Biochemist: The target is a DUF3861 domain-containing protein from Pseudomonadota.

Target sequence: MKQHQFRLTLEHLADKDGHPVSAEPLVFDAPNHDNIFDIVKRMEQREGFTPEMAQRFAVGLKLMGEVMMEHKEHPLFAELKPHFMEIMKAVKRG

Starting binder: MLNIKVILEDDEFIYIIEFIQTGENEFTVYIEDYDKSGKVIIEGEVEVEIKGVDFSSDEALKELATDALFKMFVIHADKILEYAQ

Structural biologist: All structures and binding outcomes here are computed predictions, with nothing measured in an assay.

Biochemist: If Phe13Met + Phe70Pro goes into the binder, is the predicted complex more or less stable?

Structural biologist: Far less stable, with no reliable binding pose. In the starting design, our template, binder Phe13 rests on target Lys92, and binder Phe70 lies against the target's Met68, Met69, Lys81, Phe84 and Met85. Proline removes that broad contact and probably disrupts the helix, though both mutations may contribute.

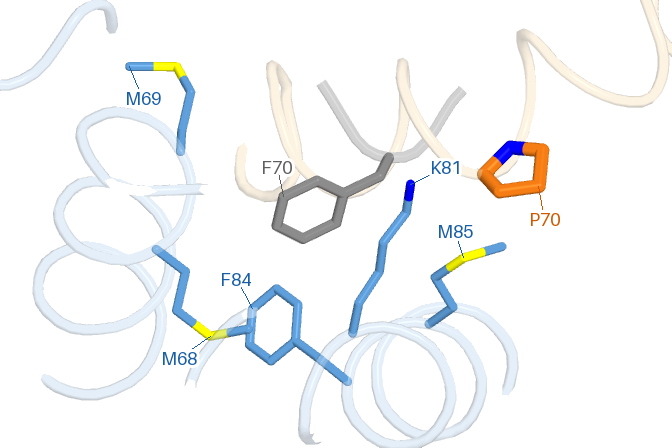
Phe70Pro is shown near target Met68, Met69, Lys81, Phe84 and Met85, with the old side chain gray, the new one orange and target residues blue. Only one of the repeated predictions is pictured each time, with dashes for its possible hydrogen bonds; some don't hold up in repeat predictions, and the text doesn't count them.

Biochemist: Is the binder predicted to bind better with Ala77Ile + Leu81Met?

Structural biologist: No, far worse, and it cannot be placed with confidence. Binder Ala77 normally touches target Lys62 and makes a backbone hydrogen bond with target Asp34, while binder Leu81 meets the target's Ile39, Arg42, Met43 and Val91. Isoleucine may be too bulky for alanine's space.

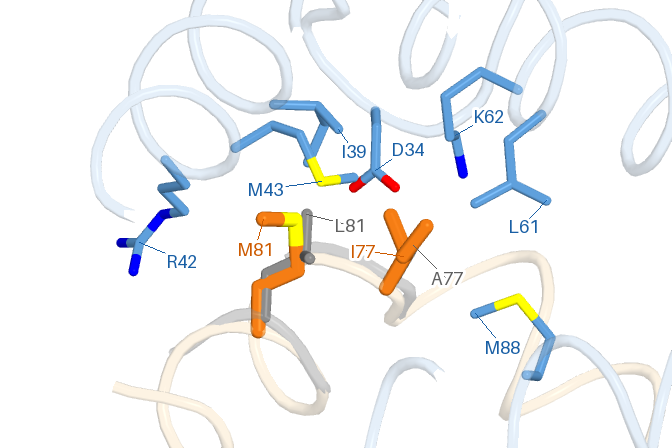
Ala77Ile + Leu81Met is shown with target Asp34, Ile39, Arg42, Met43 and Lys62.

Biochemist: How does the Ile75Val + Gln85Asn mutant fare in the prediction?

Structural biologist: Better, so it becomes the template. Binder Val75 keeps isoleucine's contacts with target His33 and Met69 and adds Met1. Where Gln85 only grazes the target, the shorter Asn85 hydrogen-bonds to its Gln45 and Arg42 backbone. Binder Asp11, Glu12 and Phe13 also engage target Lys89, which binder Phe73 releases. Either mutation could supply the gain.

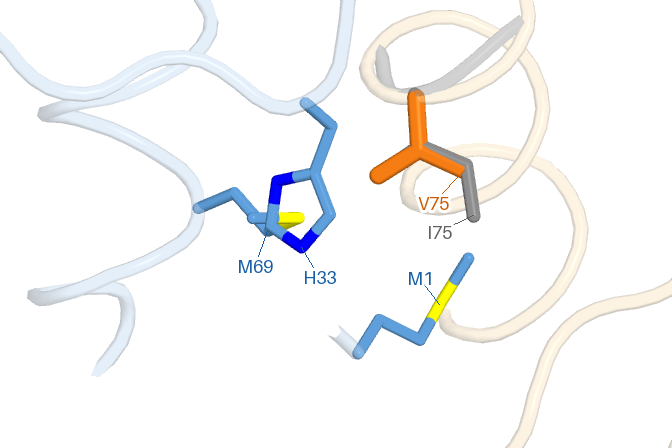
Ile75Val is shown with target Met1, His33 and Met69.

Biochemist: What does Phe70Leu + Ala84Leu do to the predicted stability of the complex?

Structural biologist: It falls sharply, leaving no dependable pose. Leucine may cover the target's methionine-rich patch less fully than the ring of binder Phe70, and it may crowd the spot where binder Ala84 touches target Lys92.

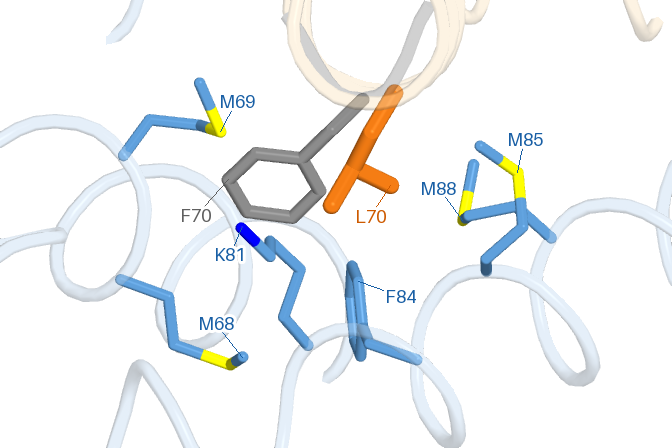
Phe70Leu is shown with target Met68, Met69, Phe84 and Met85.

Biochemist: Does Glu12Lys + Leu81Thr improve predicted binding?

Structural biologist: No, it is far worse, and the pose is unresolved. Binder Glu12 forms salt bridges with target Lys89 and Arg93, which lysine should repel. Threonine at binder position 81 also brings a hydroxyl to the greasy surface of target Ile39, Met43 and Val91.

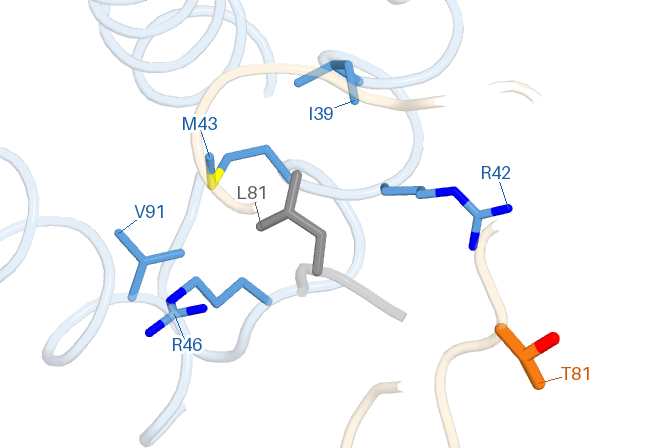
Leu81Thr is laid onto the template's pose beside target Ile39, Arg42, Met43 and Val91.

Biochemist: How does Phe73Gln + Leu81Val compare with the template?

Structural biologist: About equally in the prediction, so the template stays. Binder Gln73 still lies against target Met85 and Met88, suggesting that a ring is dispensable there. The smaller Val81 keeps target Arg42 and Met43 but loses Ile39 and Val91. Binder Glu82 gains a salt bridge to target Arg42, while binder Tyr15 loses its hydrogen bond to target Lys92.

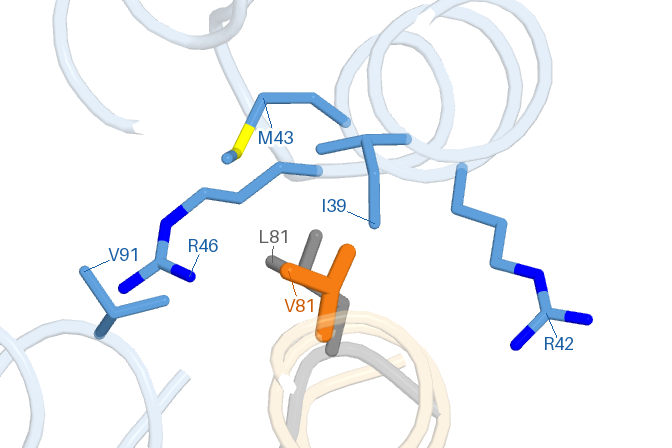
Leu81Val is shown with target Ile39, Arg42, Met43 and Val91.

Biochemist: With Phe13Thr + Asp67Gly, would the modelled complex be more or less stable?

Structural biologist: Much less stable, without a trustworthy pose. The mutant gives up the ring that binder Phe13 lays against target Lys89 and Lys92, along with the salt bridge from binder Asp67 to target Lys81. Glycine may also loosen the helix.

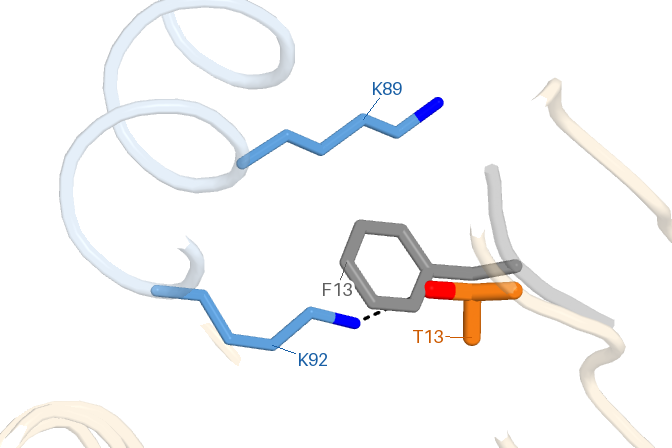
Phe13Thr is shown with target Lys89 and Lys92.

Biochemist: Is better binding predicted with Asp11Glu + Phe70Met?

Structural biologist: No, worse. Binder Met70 retains target Lys81, Phe84 and Met85 but loses Met68 and Met69, so a flexible chain seems an incomplete substitute for the ring. Despite keeping its charge, binder Glu11 loses the salt bridge to target Lys89, and its neighbors Glu12 and Phe13 leave that lysine too.

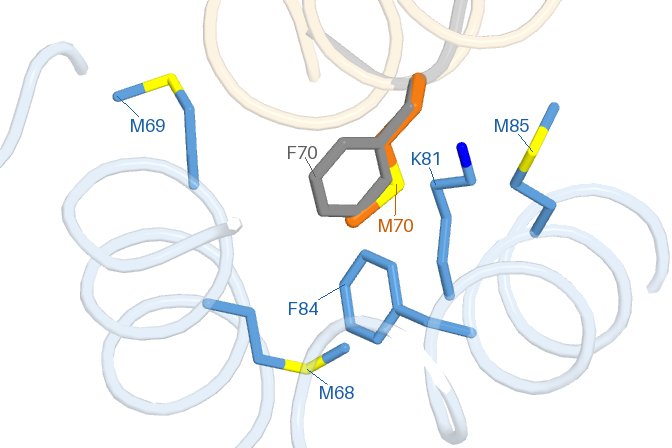
Phe70Met is shown with target Met68, Met69, Lys81, Phe84 and Met85.

Biochemist: How is Glu12Trp + Glu82Tyr expected to fare?

Structural biologist: Far worse. Binder Trp12 rests on target Arg93 but cannot form glutamate's salt bridges, and binder Asp11 loses target Lys89. Binder Tyr82 makes fuller contact with target Arg42 than glutamate does, while binder Leu81 loses target Val91. Aromatic packing apparently fails to repay the lost charge pairing.

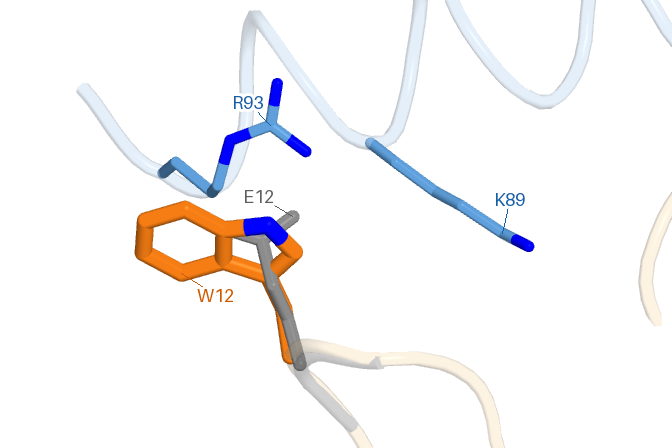
Glu12Trp is shown with target Lys89 and Arg93.

Biochemist: Would Asp67Leu + Glu82Leu raise or lower the predicted stability?

Structural biologist: Lower it greatly. Binder Leu67 touches target Lys81 without the salt bridge, and binder Leu82 settles against target Arg42. Both remove negative charge beside a positive target residue, which may explain the loss.

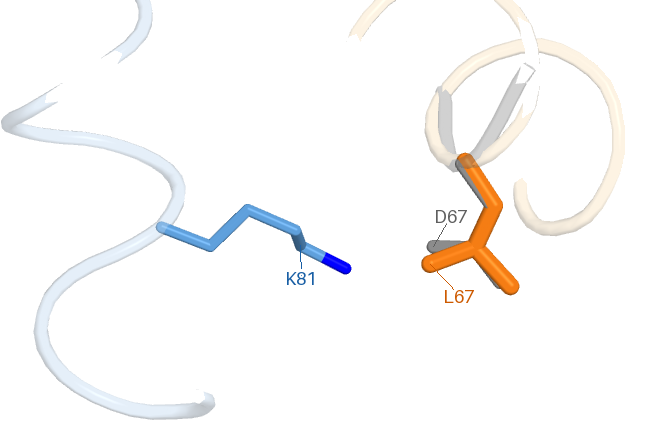
Asp67Leu is shown with target Lys81.

Biochemist: Does the binder do better with Phe13Tyr + Asp67Val?

Structural biologist: No, predicted binding is far worse. Binder Tyr13 preserves the contacts with target Lys89 and Lys92, but Val67 trades the salt bridge with target Lys81 for contact with target Lys72. Binder Tyr15 loses its hydrogen bond to target Lys92, and binder Thr66 leaves target Met85. Every replacement of Asp67 so far implicates its charge, though none is tested alone.

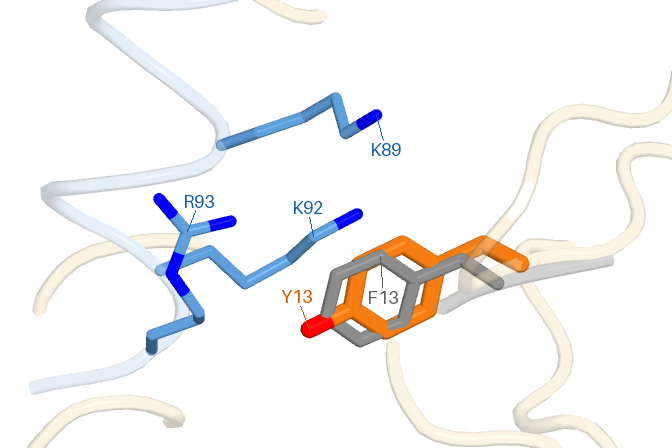
Phe13Tyr is shown with target Lys89, Lys92 and Arg93.

Biochemist: How does the prediction for Phe70Gln + Phe73Leu compare with the template?

Structural biologist: It is far worse, with no convincing pose. Both binder rings normally cover target methionines. Since position 73 accepts glutamine in an earlier mutant, I suspect mainly the polar Gln70 facing target Met68, Met69 and Phe84.

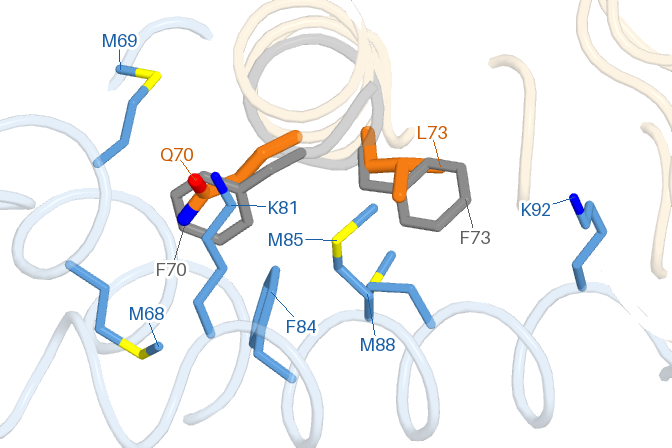
Phe70Gln + Phe73Leu is shown with target Met68, Met69, Phe84, Met85 and Met88.

Biochemist: Is the modelled complex more or less stable with Phe73Met + Leu81Ile?

Structural biologist: More stable, and this is the new template. Binder Met73 keeps target Met85 and Met88. Binder Ile81 keeps target Ile39, Arg42 and Met43 but lets go of Val91, and binder Glu82 gains a salt bridge to target Arg42. That bridge also appears with Phe73Gln + Leu81Val, so a better hydrophobic fit may make the difference here.

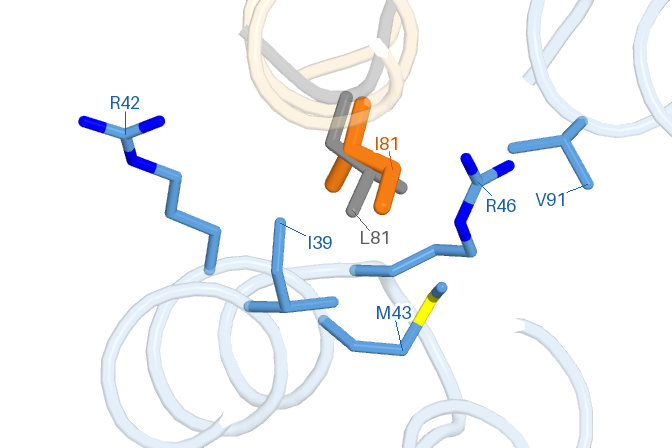
Leu81Ile is shown with target Ile39, Arg42, Met43 and Val91.

Biochemist: Is binding predicted to improve with Gly44Ala + Ala84Gly?

Structural biologist: Yes, and both mutations join the template. Binder position 44 has no steady target contact either way, and Gly84 only brushes the target where alanine rests on its Lys92. However, target Arg46 now hydrogen-bonds with binder Asn85, which gives up target Gln45, and makes a backbone hydrogen bond with binder Ile81. Binder Glu12 packs less against target Arg93. Glycine may let the helix end settle, or Ala44 may steady its own strand.

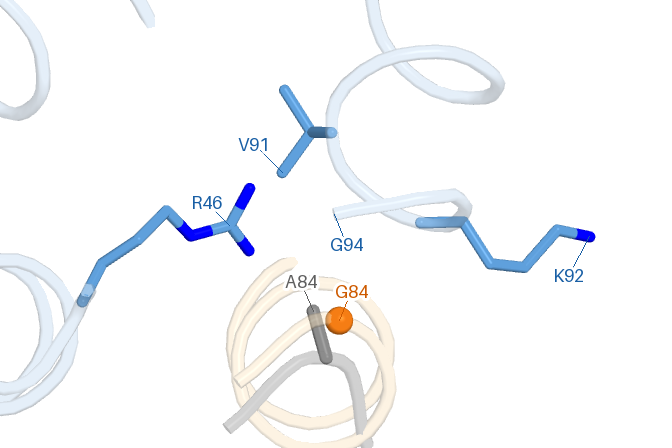
Ala84Gly is shown with target Arg46, Val91, Lys92 and Gly94.

Biochemist: How does Val46Ala + Val75Ile fare?

Structural biologist: Worse in the prediction. Binder position 46 has no steady target contact, and Ile75 touches target His33 and Met69 just as valine does. Binder Asp11, Glu12 and Phe13 all lose target Lys89, despite added packing on target Lys92 and Arg93. Contacts at the mutated sites don't explain this.

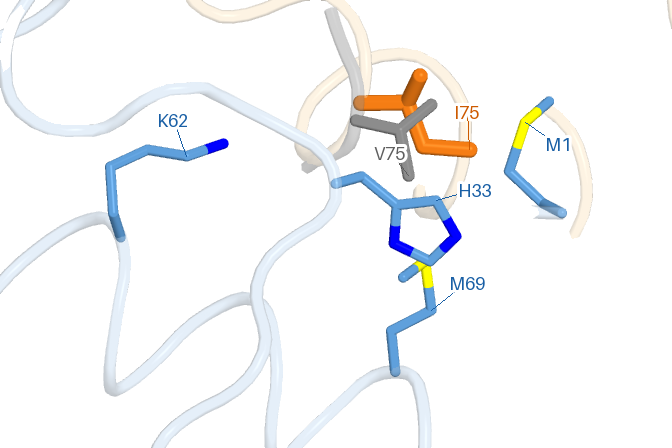
Val75Ile is shown with target Met1, His33, Lys62 and Met69.

Biochemist: And the predicted stability with Ile41Leu + Met73Phe?

Structural biologist: Lower. Binder Leu41 loses a faint contact with target Lys92. The restored Phe73 keeps target Met85 and Met88 and adds Lys89, while binder Asp11 and Glu12 lose their salt bridges to that lysine. The ring may compete with them, although an earlier template holds both bridges with Phe73 present.

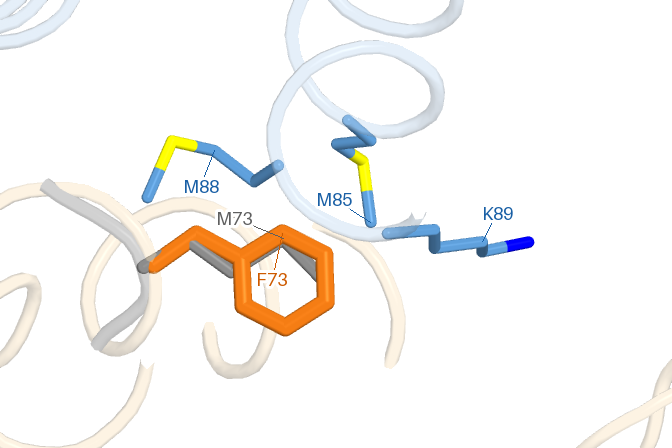
Met73Phe is shown with target Met85, Met88 and Lys89.

Biochemist: Does Asp78Ile + Ile81Phe give better predicted binding?

Structural biologist: No, far worse. Binder Ile78 removes a like-charge pairing with target Asp34 and packs against the target's Asp34, Asp38 and Ile39. Binder Phe81 reaches further, to target Leu61 and Val91. Yet the hydrogen bonds to target Arg46 disappear, as do the links from binder Glu12 to target Lys89 and binder Val75 to target Met69. The added bulk may displace the helix.

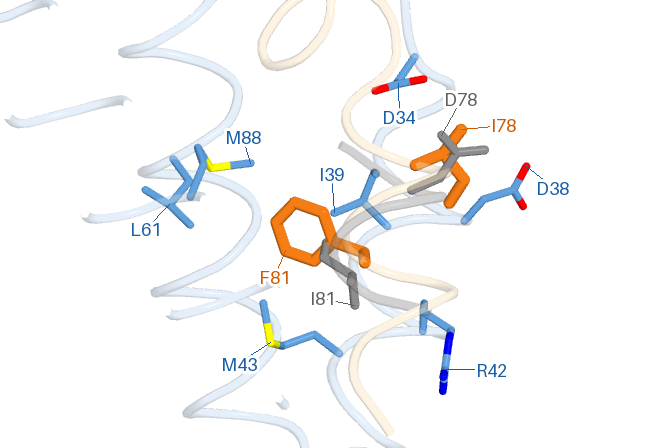
Asp78Ile + Ile81Phe is shown with target Asp34, Asp38, Ile39, Arg42, Met43 and Leu61.

Biochemist: How does Glu12Trp + Ala77Phe fare against the template?

Structural biologist: Far worse, as modelled. Binder Phe77 extends beyond target Lys62 to Ile39, Met43, Met88 and Val91, but binder Ile80 loses target Met88, suggesting crowding. Binder Trp12 again forfeits the salt bridges to target Lys89 and Arg93, and binder Asp11 and Phe13 leave Lys89. Either mutation could be responsible.

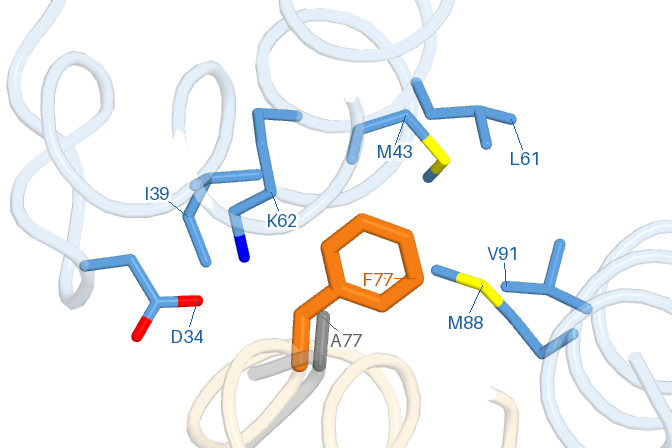
Ala77Phe is shown with target Ile39, Met43, Lys62, Met88 and Val91.

Biochemist: Which design is best overall?

Structural biologist: The template carrying Gly44Ala + Phe73Met + Ile75Val + Leu81Ile + Ala84Gly + Gln85Asn. It is predicted to bind far better than the start, with a confidently modelled interface.

Final binder: MLNIKVILEDDEFIYIIEFIQTGENEFTVYIEDYDKSGKVIIEAEVEVEIKGVDFSSDEALKELATDALFKMMVVHADKIIEYGN

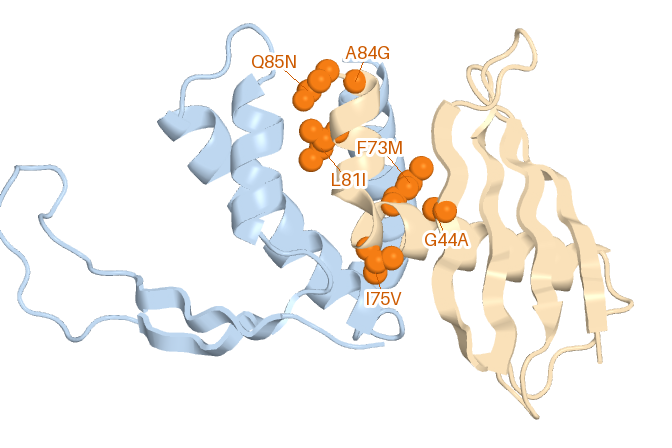
The final complex shows the target in pale blue and the binder in pale orange, with side chains that differ from the start as orange spheres.

Biochemist: What does this target want from a binder?

Structural biologist: The predictions favor a hydrophobic helix face bordered by acidic residues, though paired mutations make each preference an inference. On the binder, Phe70 covers the patch around target Met68, Met69 and Phe84. Flexible Met73 suits target Met85 and Met88, compact Val75 sits by target His33 and Met69, and medium-sized Ile81 meets target Arg42 and Met43. Binder Val74 and Ile80, never varied, complete that face. Small side chains are favored at binder positions 77 and 84, with Asn85 hydrogen-bonding to target Arg42 and Arg46.

Around the edge, binder Asp10, Asp11 and Glu12 pair with target Lys89, and Glu12 also with Arg93, while binder Phe13 rests on target Lys89 and Lys92. Binder Asp33, Asp67 and Glu82 pair with target Lys92, Lys81 and Arg42, respectively.

The predictions argue against replacing binder Phe70, removing the acids at 12, 67 or 82, or adding bulk at 77, 81 or 84. Extra packing tends to fare poorly when it costs those salt bridges.